Mutating an antibody Fv against a glyoxalase-family protein

The surface covered by this Fv took in parts of helices, several stretches of strand and neighbouring loops, mixing aromatic, small and charged residues. It belonged to a glyoxalase/bleomycin resistance protein/dioxygenase from Alphaproteobacteria, possibly one domain of the full protein.

Target: MKLEFHHINFVSEDVDRLHDFYTQVLGLDDIPIQSFPRPNATNSSGYDGKIRFATDGKMQMHLATKDLTVAFKNGEVINPIEKGHIAFKTDDIAAFMVLLDNKGIPYSDYGTAFAKEWHQVFFHDPEGNVIEVHQSVG

Starting Fv: VH: EVKLVESGGGLVKPGGSLKLSCTASGIDFSENSMSWVRQIPEKRLEWVASISRSGYAKYPDSVKGRFTISRDNVRNILYLQMSSLRSEDTALYYCARGRFFDYWGQGTLVTVSS VL: DIVMTQAAFSNPVTLGTSASISCRSTKSLLYGGVNKYLYWYLQKPGQSPQLLIYQTTYRFSGVPDRFSSSGSGTDFTLRISRVEAEDVGVYYCAQNLTKLNTFGGGTKLEIK

Predicted structure:
Amino acid sequence: MKLEFHHINFVSEDVDRLHDFYTQVLGLDDIPIQSFPRPNATNSSGYDGKIRFATDGKMQMHLATKDLTVAFKNGEVINPIEKGHIAFKTDDIAAFMVLLDNKGIPYSDYGTAFAKEWHQVFFHDPEGNVIEVHQSVG
Amino acid sequence: EVKLVESGGGLVKPGGSLKLSCTASGIDFSENSMSWVRQIPEKRLEWVASISRSGYAKYPDSVKGRFTISRDNVRNILYLQMSSLRSEDTALYYCARGRFFDYWGQGTLVTVSS
Amino acid sequence: DIVMTQAAFSNPVTLGTSASISCRSTKSLLYGGVNKYLYWYLQKPGQSPQLLIYQTTYRFSGVPDRFSSSGSGTDFTLRISRVEAEDVGVYYCAQNLTKLNTFGGGTKLEIK
């Protein structure tokens, strides 16, 4: 099981303005939203807020509208779109969840609810920062 | 309107097997974790199994290795396959949504008796 | 496993007065500064349990505002202001910190 830094998520009240800042001031490149297809989910459990993406070619930035209801709608505790999060990619999400269980670390398994091609899990570090680990599934 | 309906309970001898079903409607079943919780009459509630939307199952030590939770996301049915049943497994078995059990069925009674 | 402890009976209350139900856990339910792992359920006579409070302090949809929950760490309290006859039943606390959910033994609300 290997872990790599993948992205940082910032929540925003005006995603386009924030995206303009990172692309125009910091010179990051836009990633088209079509690169991240979302499930054809109803409003019942998924996330349908506005999101924009940027990159320096190695790491991604995900800029998303805050949604305080997403954890409740999914029956989970951890809301990854309340305060943002940092994300890692793994080649074995099942082994990672076993690791979290063995260490007694609570986590929220969202599966592909937010991203069609990623199995995502979220947990807290000891200071309450939200961490994502995901595996590509498609 | 959320509706969870359990079935498959009955009388079974120790060592026997039984498969419970829960039919769900009014929710996006495939997008929700689902759970089984049991209650010994007039006594405590005990969580028995959960399955994530991704198909990962968890069990307490009291049933691990004897019970298997599974789901059919096409038909919106949650299952509990019970084997090596013991008298202490006698209970009313509830189907519940999620990990915080915000909706419950009416339960199906399992009696394990010689 | 985390053991959740409740007294089997509340102190009897007169209709219209306040009731309090205590719950204690053997391990702190505060993790990483997050106090969202405690839940309350009501089981009315002859009914299935129903969710009252989720994530320690939030009332579930349709639950009257006379129900409130407080506490952190190992000690939690459900308070019912202005108790009504339909509040009769057994109140369970539960924890979801470890994904190995455990319930308290239940506290029966008694009316004088």

Numbering runs sequentially along each chain, and the binder's residues are labelled heavy or light. Every structure here was computed, and every gain, loss or tie is an estimate rather than a measurement. Each trial was built on and compared with the reference, meaning the best design so far. The first reference was the starting Fv, which could not be placed confidently on the target.

1. Heavy Gly98 to Ala, in CDR-H3, was predicted to be beneficial and became the reference. The Fv now had a credible pose, with the alanine grazing target Gly75. So light a contact hardly explains the gain; the methyl group may have helped by restricting a flexible loop.

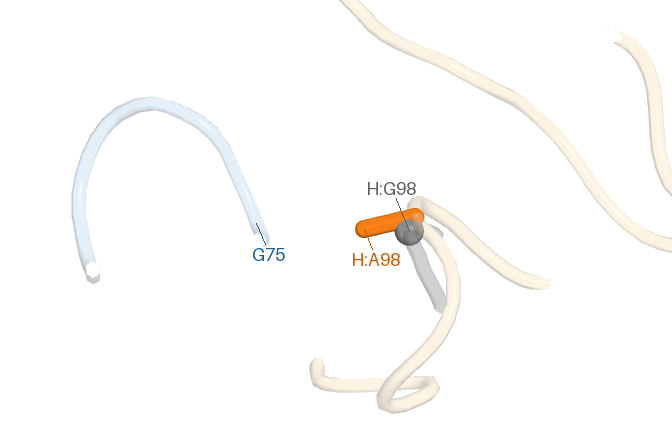
Heavy Gly98 to Ala beside target Gly75, with the old side chain in gray, the new one in orange and the target's residues in blue. The close-ups each come from a single predicted structure, whose polar contacts are dashed; some don't hold up in repeat predictions, and the text doesn't count them.

2. Light Tyr37 to Phe, in CDR-L1, underperformed in silico. The tyrosine had packed against target Val77 and Pro106, and the variant had no reliable placement. Only the hydroxyl was removed, and it had no identified hydrogen bond to the target, so the contacts leave this loss unexplained.

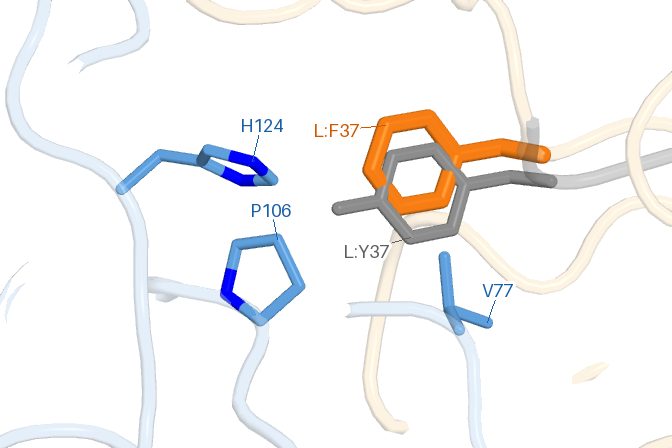
Light Tyr37 to Phe, with target Val77, Pro106 and His124.

3. Light Tyr54 to Asp, in the framework, was predicted to bind much worse. The tyrosine had rested on target Phe72, and without it the pose became uncertain. A short carboxylate is probably a poor partner for that phenyl ring, covering little of it and being costly to remove from water.

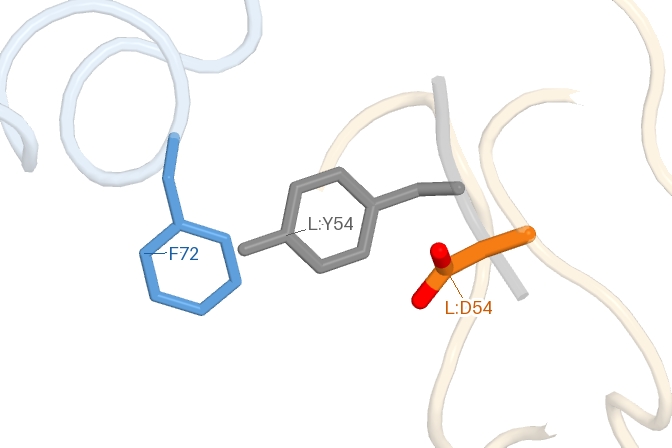
Light Tyr54 to Asp, with target Phe72.

4. With light Val34 to Ser, in CDR-L1, the design came out behind in the prediction. Valine had packed on target His124, whereas the serine variant could not be docked with confidence. The histidine ring may need a nonpolar neighbour larger than serine.

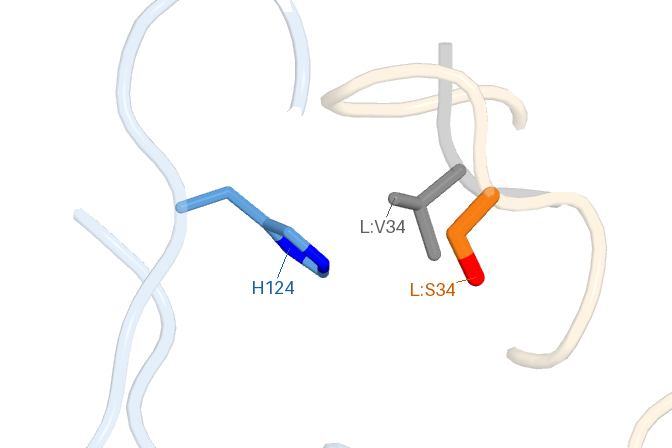
Light Val34 to Ser, with target His124.

5. Light Gly32 to Phe, also in CDR-L1, was predicted to be neutral, and the reference stayed. Glycine had made a backbone-to-backbone hydrogen bond with target Gly128. Phenylalanine gave that up and packed on target His124, Asp125 and Pro126, while heavy Lys58 gained a hydrogen bond to target Tyr107. The gains and the loss seem to have cancelled.

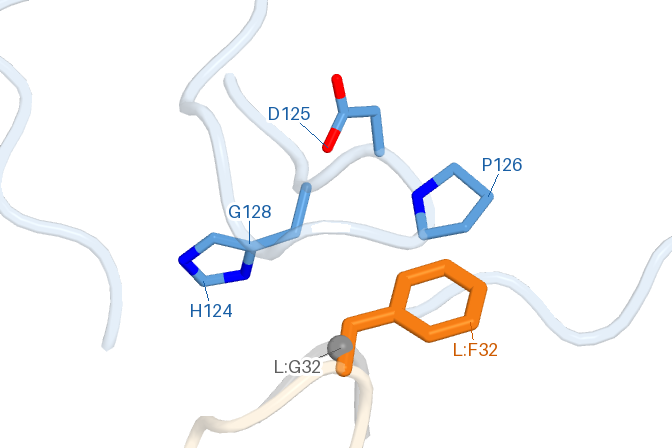
Light Gly32 to Phe, with target His124, Asp125, Pro126 and Gly128.

6. Light Val34 to Gly was predicted to be deleterious. No side chain remained to pack on target His124, and no dependable pose emerged. Taken with the serine result, this suggested that valine's branched, nonpolar bulk was useful here.

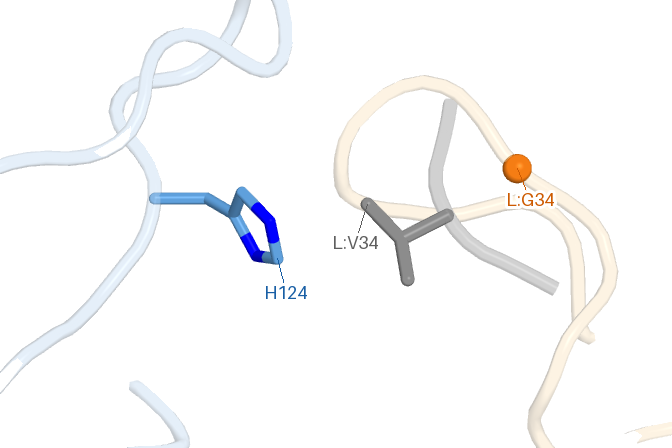
Light Val34 to Gly, with target His124.

7. Heavy Tyr56 to Asn, light Tyr54 to Gln and light Gln55 to Arg together came out far behind in the prediction. In the reference, heavy Tyr56 in CDR-H2 had brushed target Met97, light Tyr54 had packed on target Phe72, and light Gln55 in CDR-L2 had hydrogen-bonded to the backbone of target Glu76. The variant had no trustworthy pose. Losing the ring at light 54 was a plausible cause, given trial 3, but the mutations could not be separated.

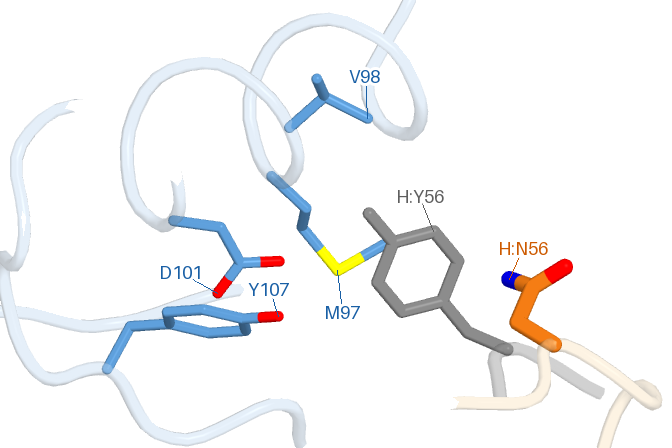
Heavy Tyr56 to Asn, with the variant laid onto the earlier design's pose, near target Met97, Val98, Asp101 and Tyr107.

8. Heavy Phe100 to Val, in CDR-H3, outperformed the reference in silico and replaced it. Phenylalanine had packed on target Phe72 and Gly75, while valine only skimmed Gly75. However, heavy Arg97 gained hydrogen bonds to the backbone of target Phe72 and Lys73, and heavy Lys58 gained one to target Tyr107. Light Lys99 lost its packing on that tyrosine and its bond to the tyrosine's backbone. The smaller residue may have let CDR-H3 settle where the arginine could reach the target helix.

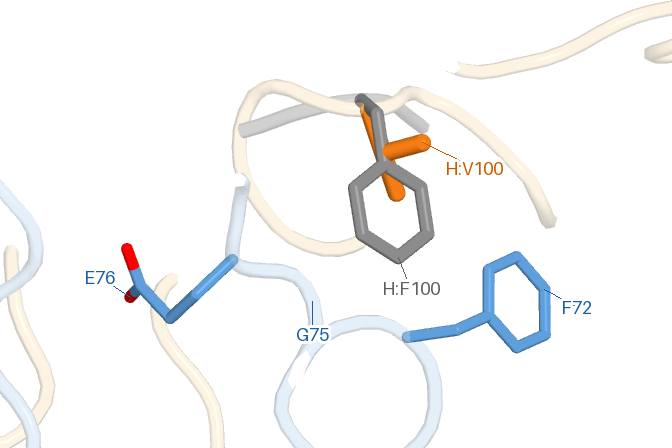
Heavy Phe100 to Val, with target Phe72, Gly75 and Glu76.

9. The combination of heavy Ser52 to Lys, heavy Arg97 to Glu and light Tyr37 to Phe was predicted to be strongly deleterious. Heavy Ser52 in CDR-H2 had lain just within reach of target Asp109, heavy Arg97 had bonded to the backbone of target Phe72 and Lys73, and light Tyr37 had packed on target Val77 and Pro106. The variant's placement was unreliable. Glutamate cannot donate hydrogen bonds to backbone carbonyls as arginine does, which may have added to the penalty already seen for light Phe37.

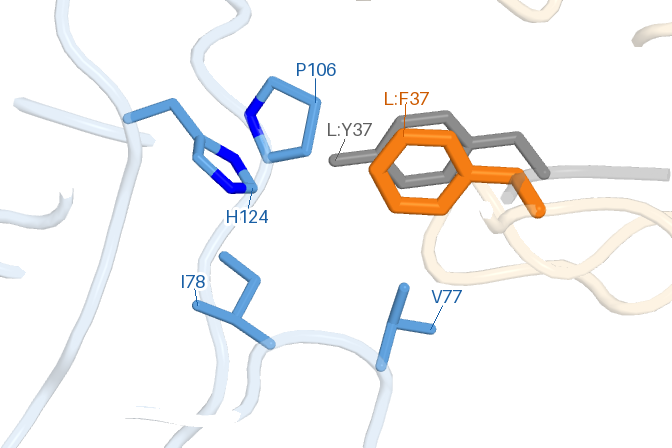
Light Tyr37 to Phe, with target Val77, Ile78, Pro106 and His124.

10. Heavy Ser52 to Pro, heavy Ser54 to Ala and light Tyr54 to Phe, made together, underperformed badly in silico and left no convincing pose. Both CDR-H2 serines had grazed target Asp109, with Ser54 also near target Gly111 and His119, and light Tyr54 had packed on target Phe72. Proline could have distorted the loop, or any of the lost hydroxyls could have mattered. Keeping a ring at light 54 was not sufficient in this company.

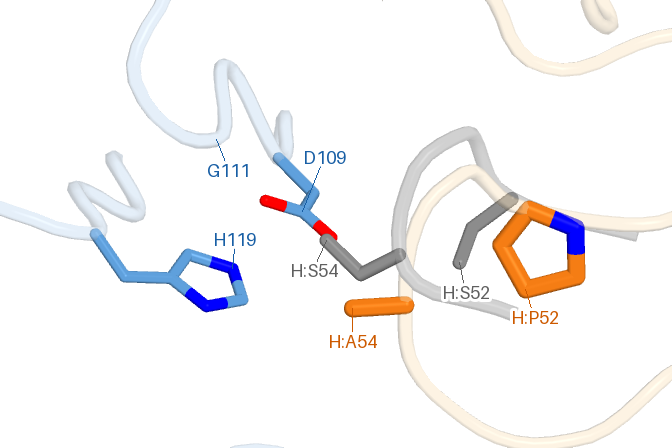
Heavy Ser54 to Ala and heavy Ser52 to Pro, with target Asp109, Gly111 and His119.

11. A variant carrying heavy Ser52 to Asn, light Tyr31 to Ser and light Lys99 to Arg was predicted to bind far worse. Light Tyr31 in CDR-L1 had packed on target Pro106 and His124, while heavy Ser52 and light Lys99, in CDR-L3, had only marginal contact with target Asp109 and Asp101, respectively. The complex could no longer be modelled confidently. The tyrosine had the most contact to lose, though this trial did not isolate it.

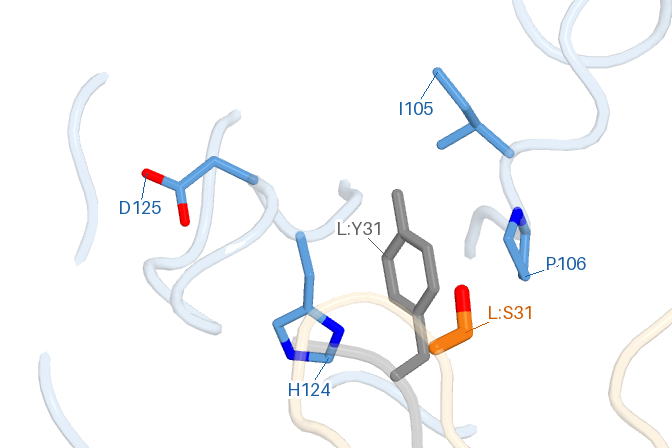
Light Tyr31 to Ser, with target Ile105, Pro106, His124 and Asp125.

12. Light Tyr31 to Arg, light Tyr54 to Arg and light Phe60 to Leu came out well behind in the prediction, with no secure pose. Light Tyr31 had covered target Pro106 and His124, while light Tyr54 and the CDR-L2 residue Phe60 had both leaned on target Phe72. Removing aromatic rings from two patches at once probably cost more packing than arginine and leucine could replace.

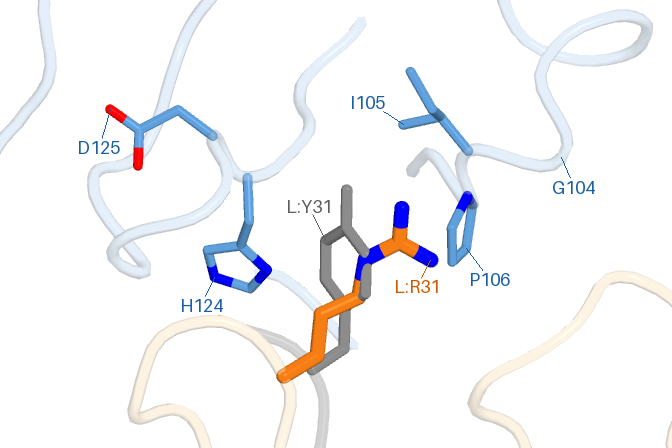
Light Tyr31 to Arg, with target Gly104, Ile105, Pro106, His124 and Asp125.

13. Heavy Arg99 to Val, in CDR-H3, was predicted to bind worse. The arginine had made no lasting contact with the target, and valine just touched target Gly75. Heavy Ser52 gained a hydrogen bond to target Asp109 and heavy Val100 packed on Gly75, but heavy Arg97 lost its bonds to the backbone of target Phe72 and Lys73. Heavy Arg99 may therefore have acted indirectly, supporting the loop shape that presented Arg97.

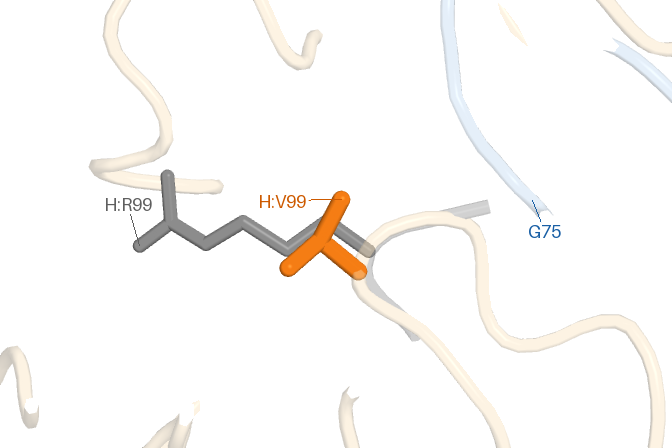
Heavy Arg99 to Val, with target Gly75.

14. On its own, light Tyr31 to Val was predicted to be highly deleterious. Tyrosine had packed on target Pro106 and His124, and the valine variant lacked a well-defined pose. Hydrophobicity alone was apparently not enough. Proline and histidine both pack well against a broad aromatic face, which the serine and arginine tried here also lacked.

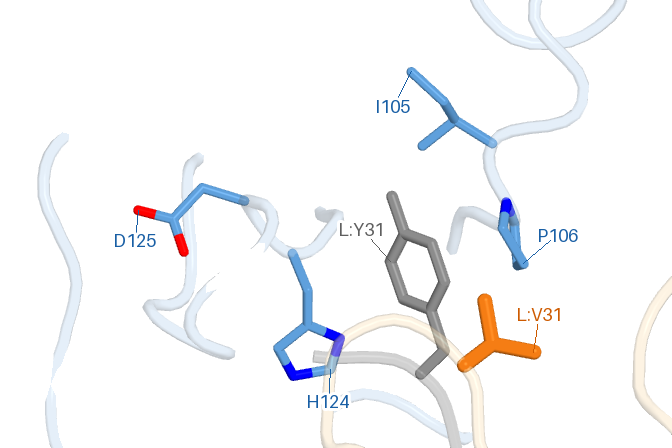
Light Tyr31 to Val, with target Ile105, Pro106, His124 and Asp125.

15. Light Gly32 to Ala came out ahead in the prediction and was carried forward. Alanine kept the backbone hydrogen bond with target Gly128 and added packing on target Pro126, although light Tyr37 lost contact with target Pro106. Unlike phenylalanine, a methyl group seemed small enough to add contact without displacing the backbone.

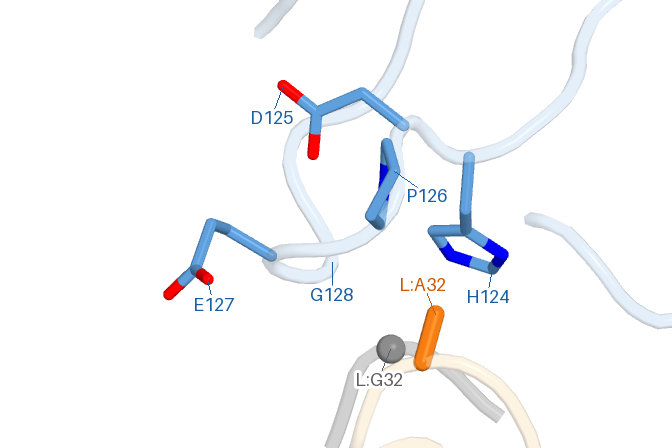
Light Gly32 to Ala, with target His124, Asp125, Pro126, Glu127 and Gly128.

16. Light Gly33 to Lys, light Thr98 to Tyr and light Lys99 to His were jointly predicted to bind better, giving a new reference. None of the old residues had held a steady contact in the preceding model. Light Lys33 in CDR-L1 now packed on target Glu127 and formed a salt bridge with it. In CDR-L3, light Tyr98 packed on target Gly104 and Pro106, and light His99 packed on target Tyr107 and hydrogen-bonded to its backbone. Complementary charge and added ring packing could each have helped, but the credit belonged to the set.

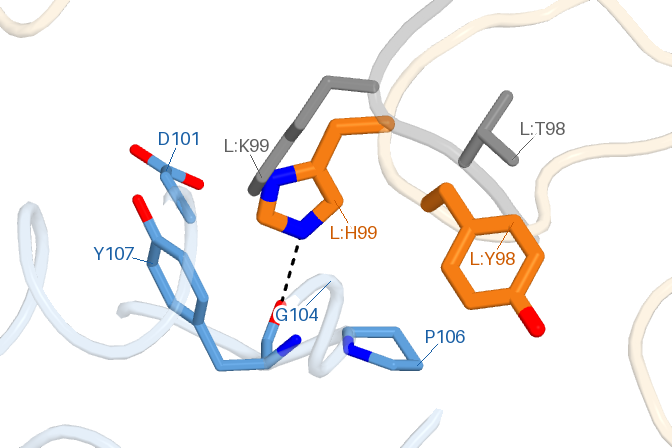
Light Lys99 to His and light Thr98 to Tyr, with target Asp101, Gly104, Pro106 and Tyr107.

17. Heavy Arg99 to Val, heavy Val100 to Tyr and light Asn101 to Ala together underperformed in silico. Heavy 99 went from grazing target Gly75 to grazing Val77 as well, and light 101 in CDR-L3 made no consistent contact in either form. Where heavy Val100 had packed on target Phe72, tyrosine also bonded to its backbone and reached target Gly75 and Glu76. Heavy Ser33 gained a hydrogen bond to target Glu76, and heavy Ser52 packed on target Asp109. Against that, heavy Arg53 and Arg97 lost backbone bonds to target Asn74 and Lys73, respectively, and light Leu51 left target Phe72. The new contacts apparently did not repay these losses, echoing trials 8 and 13.

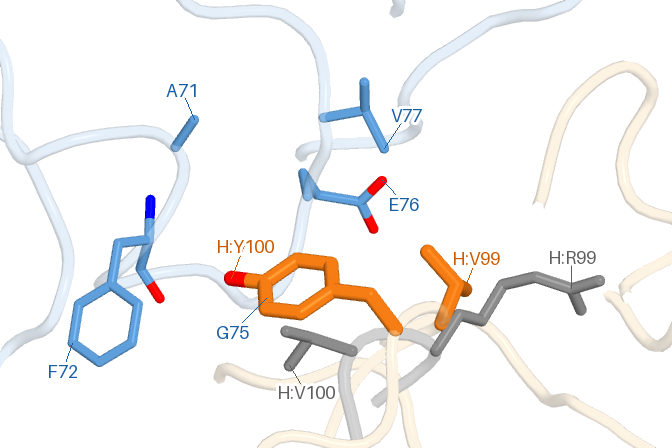
Heavy Val100 to Tyr and heavy Arg99 to Val, with target Ala71, Phe72, Gly75, Glu76 and Val77.

The best design overall came from trial 16 and carried heavy Ala98 and Val100 with light Ala32, Lys33, Tyr98 and His99. It was predicted to bind far better than the starting Fv, with moderate confidence in the modelled interface.

Final Fv: VH: EVKLVESGGGLVKPGGSLKLSCTASGIDFSENSMSWVRQIPEKRLEWVASISRSGYAKYPDSVKGRFTISRDNVRNILYLQMSSLRSEDTALYYCARARVFDYWGQGTLVTVSS VL: DIVMTQAAFSNPVTLGTSASISCRSTKSLLYAKVNKYLYWYLQKPGQSPQLLIYQTTYRFSGVPDRFSSSGSGTDFTLRISRVEAEDVGVYYCAQNLYHLNTFGGGTKLEIK

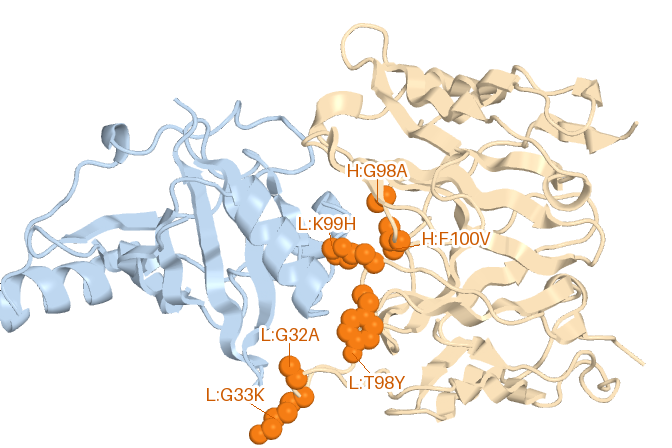
The whole final complex, with the target in pale blue, the binder in pale orange and the side chains that differ from the start as orange spheres.

Against this target, the predictions favored aromatic and nonpolar cover over two patches. Target Phe72 was surrounded by light Leu51, Tyr54 and Phe60 and heavy Val100 and Asp102. Target Pro106 and His124 were covered by light Tyr31, Val34, Leu97 and Tyr98, with light Tyr37 on target Val77 nearby. Single mutations supported keeping tyrosine at light 31, 37 and 54 and valine at light 34. Small nonpolar residues were preferred at heavy 98 and 100 and light 32.

Around these patches, the models favored hydrogen bonds to exposed target backbone: heavy Arg97 to Phe72 and Lys73, heavy Arg53 to Asn74, light Gln55 to Glu76, light His99 to Tyr107 and light Ala32 to Gly128. Light Lys33, light Lys36 and heavy Lys58 paired with target Glu127, Glu82 and Asp101, respectively, although none was tested alone. The predictions argued against stripping rings from the light-chain contacts, shrinking light Val34, putting an acid beside target Phe72, or altering CDR-H3 in ways that cost heavy Arg97 its hold on the helix.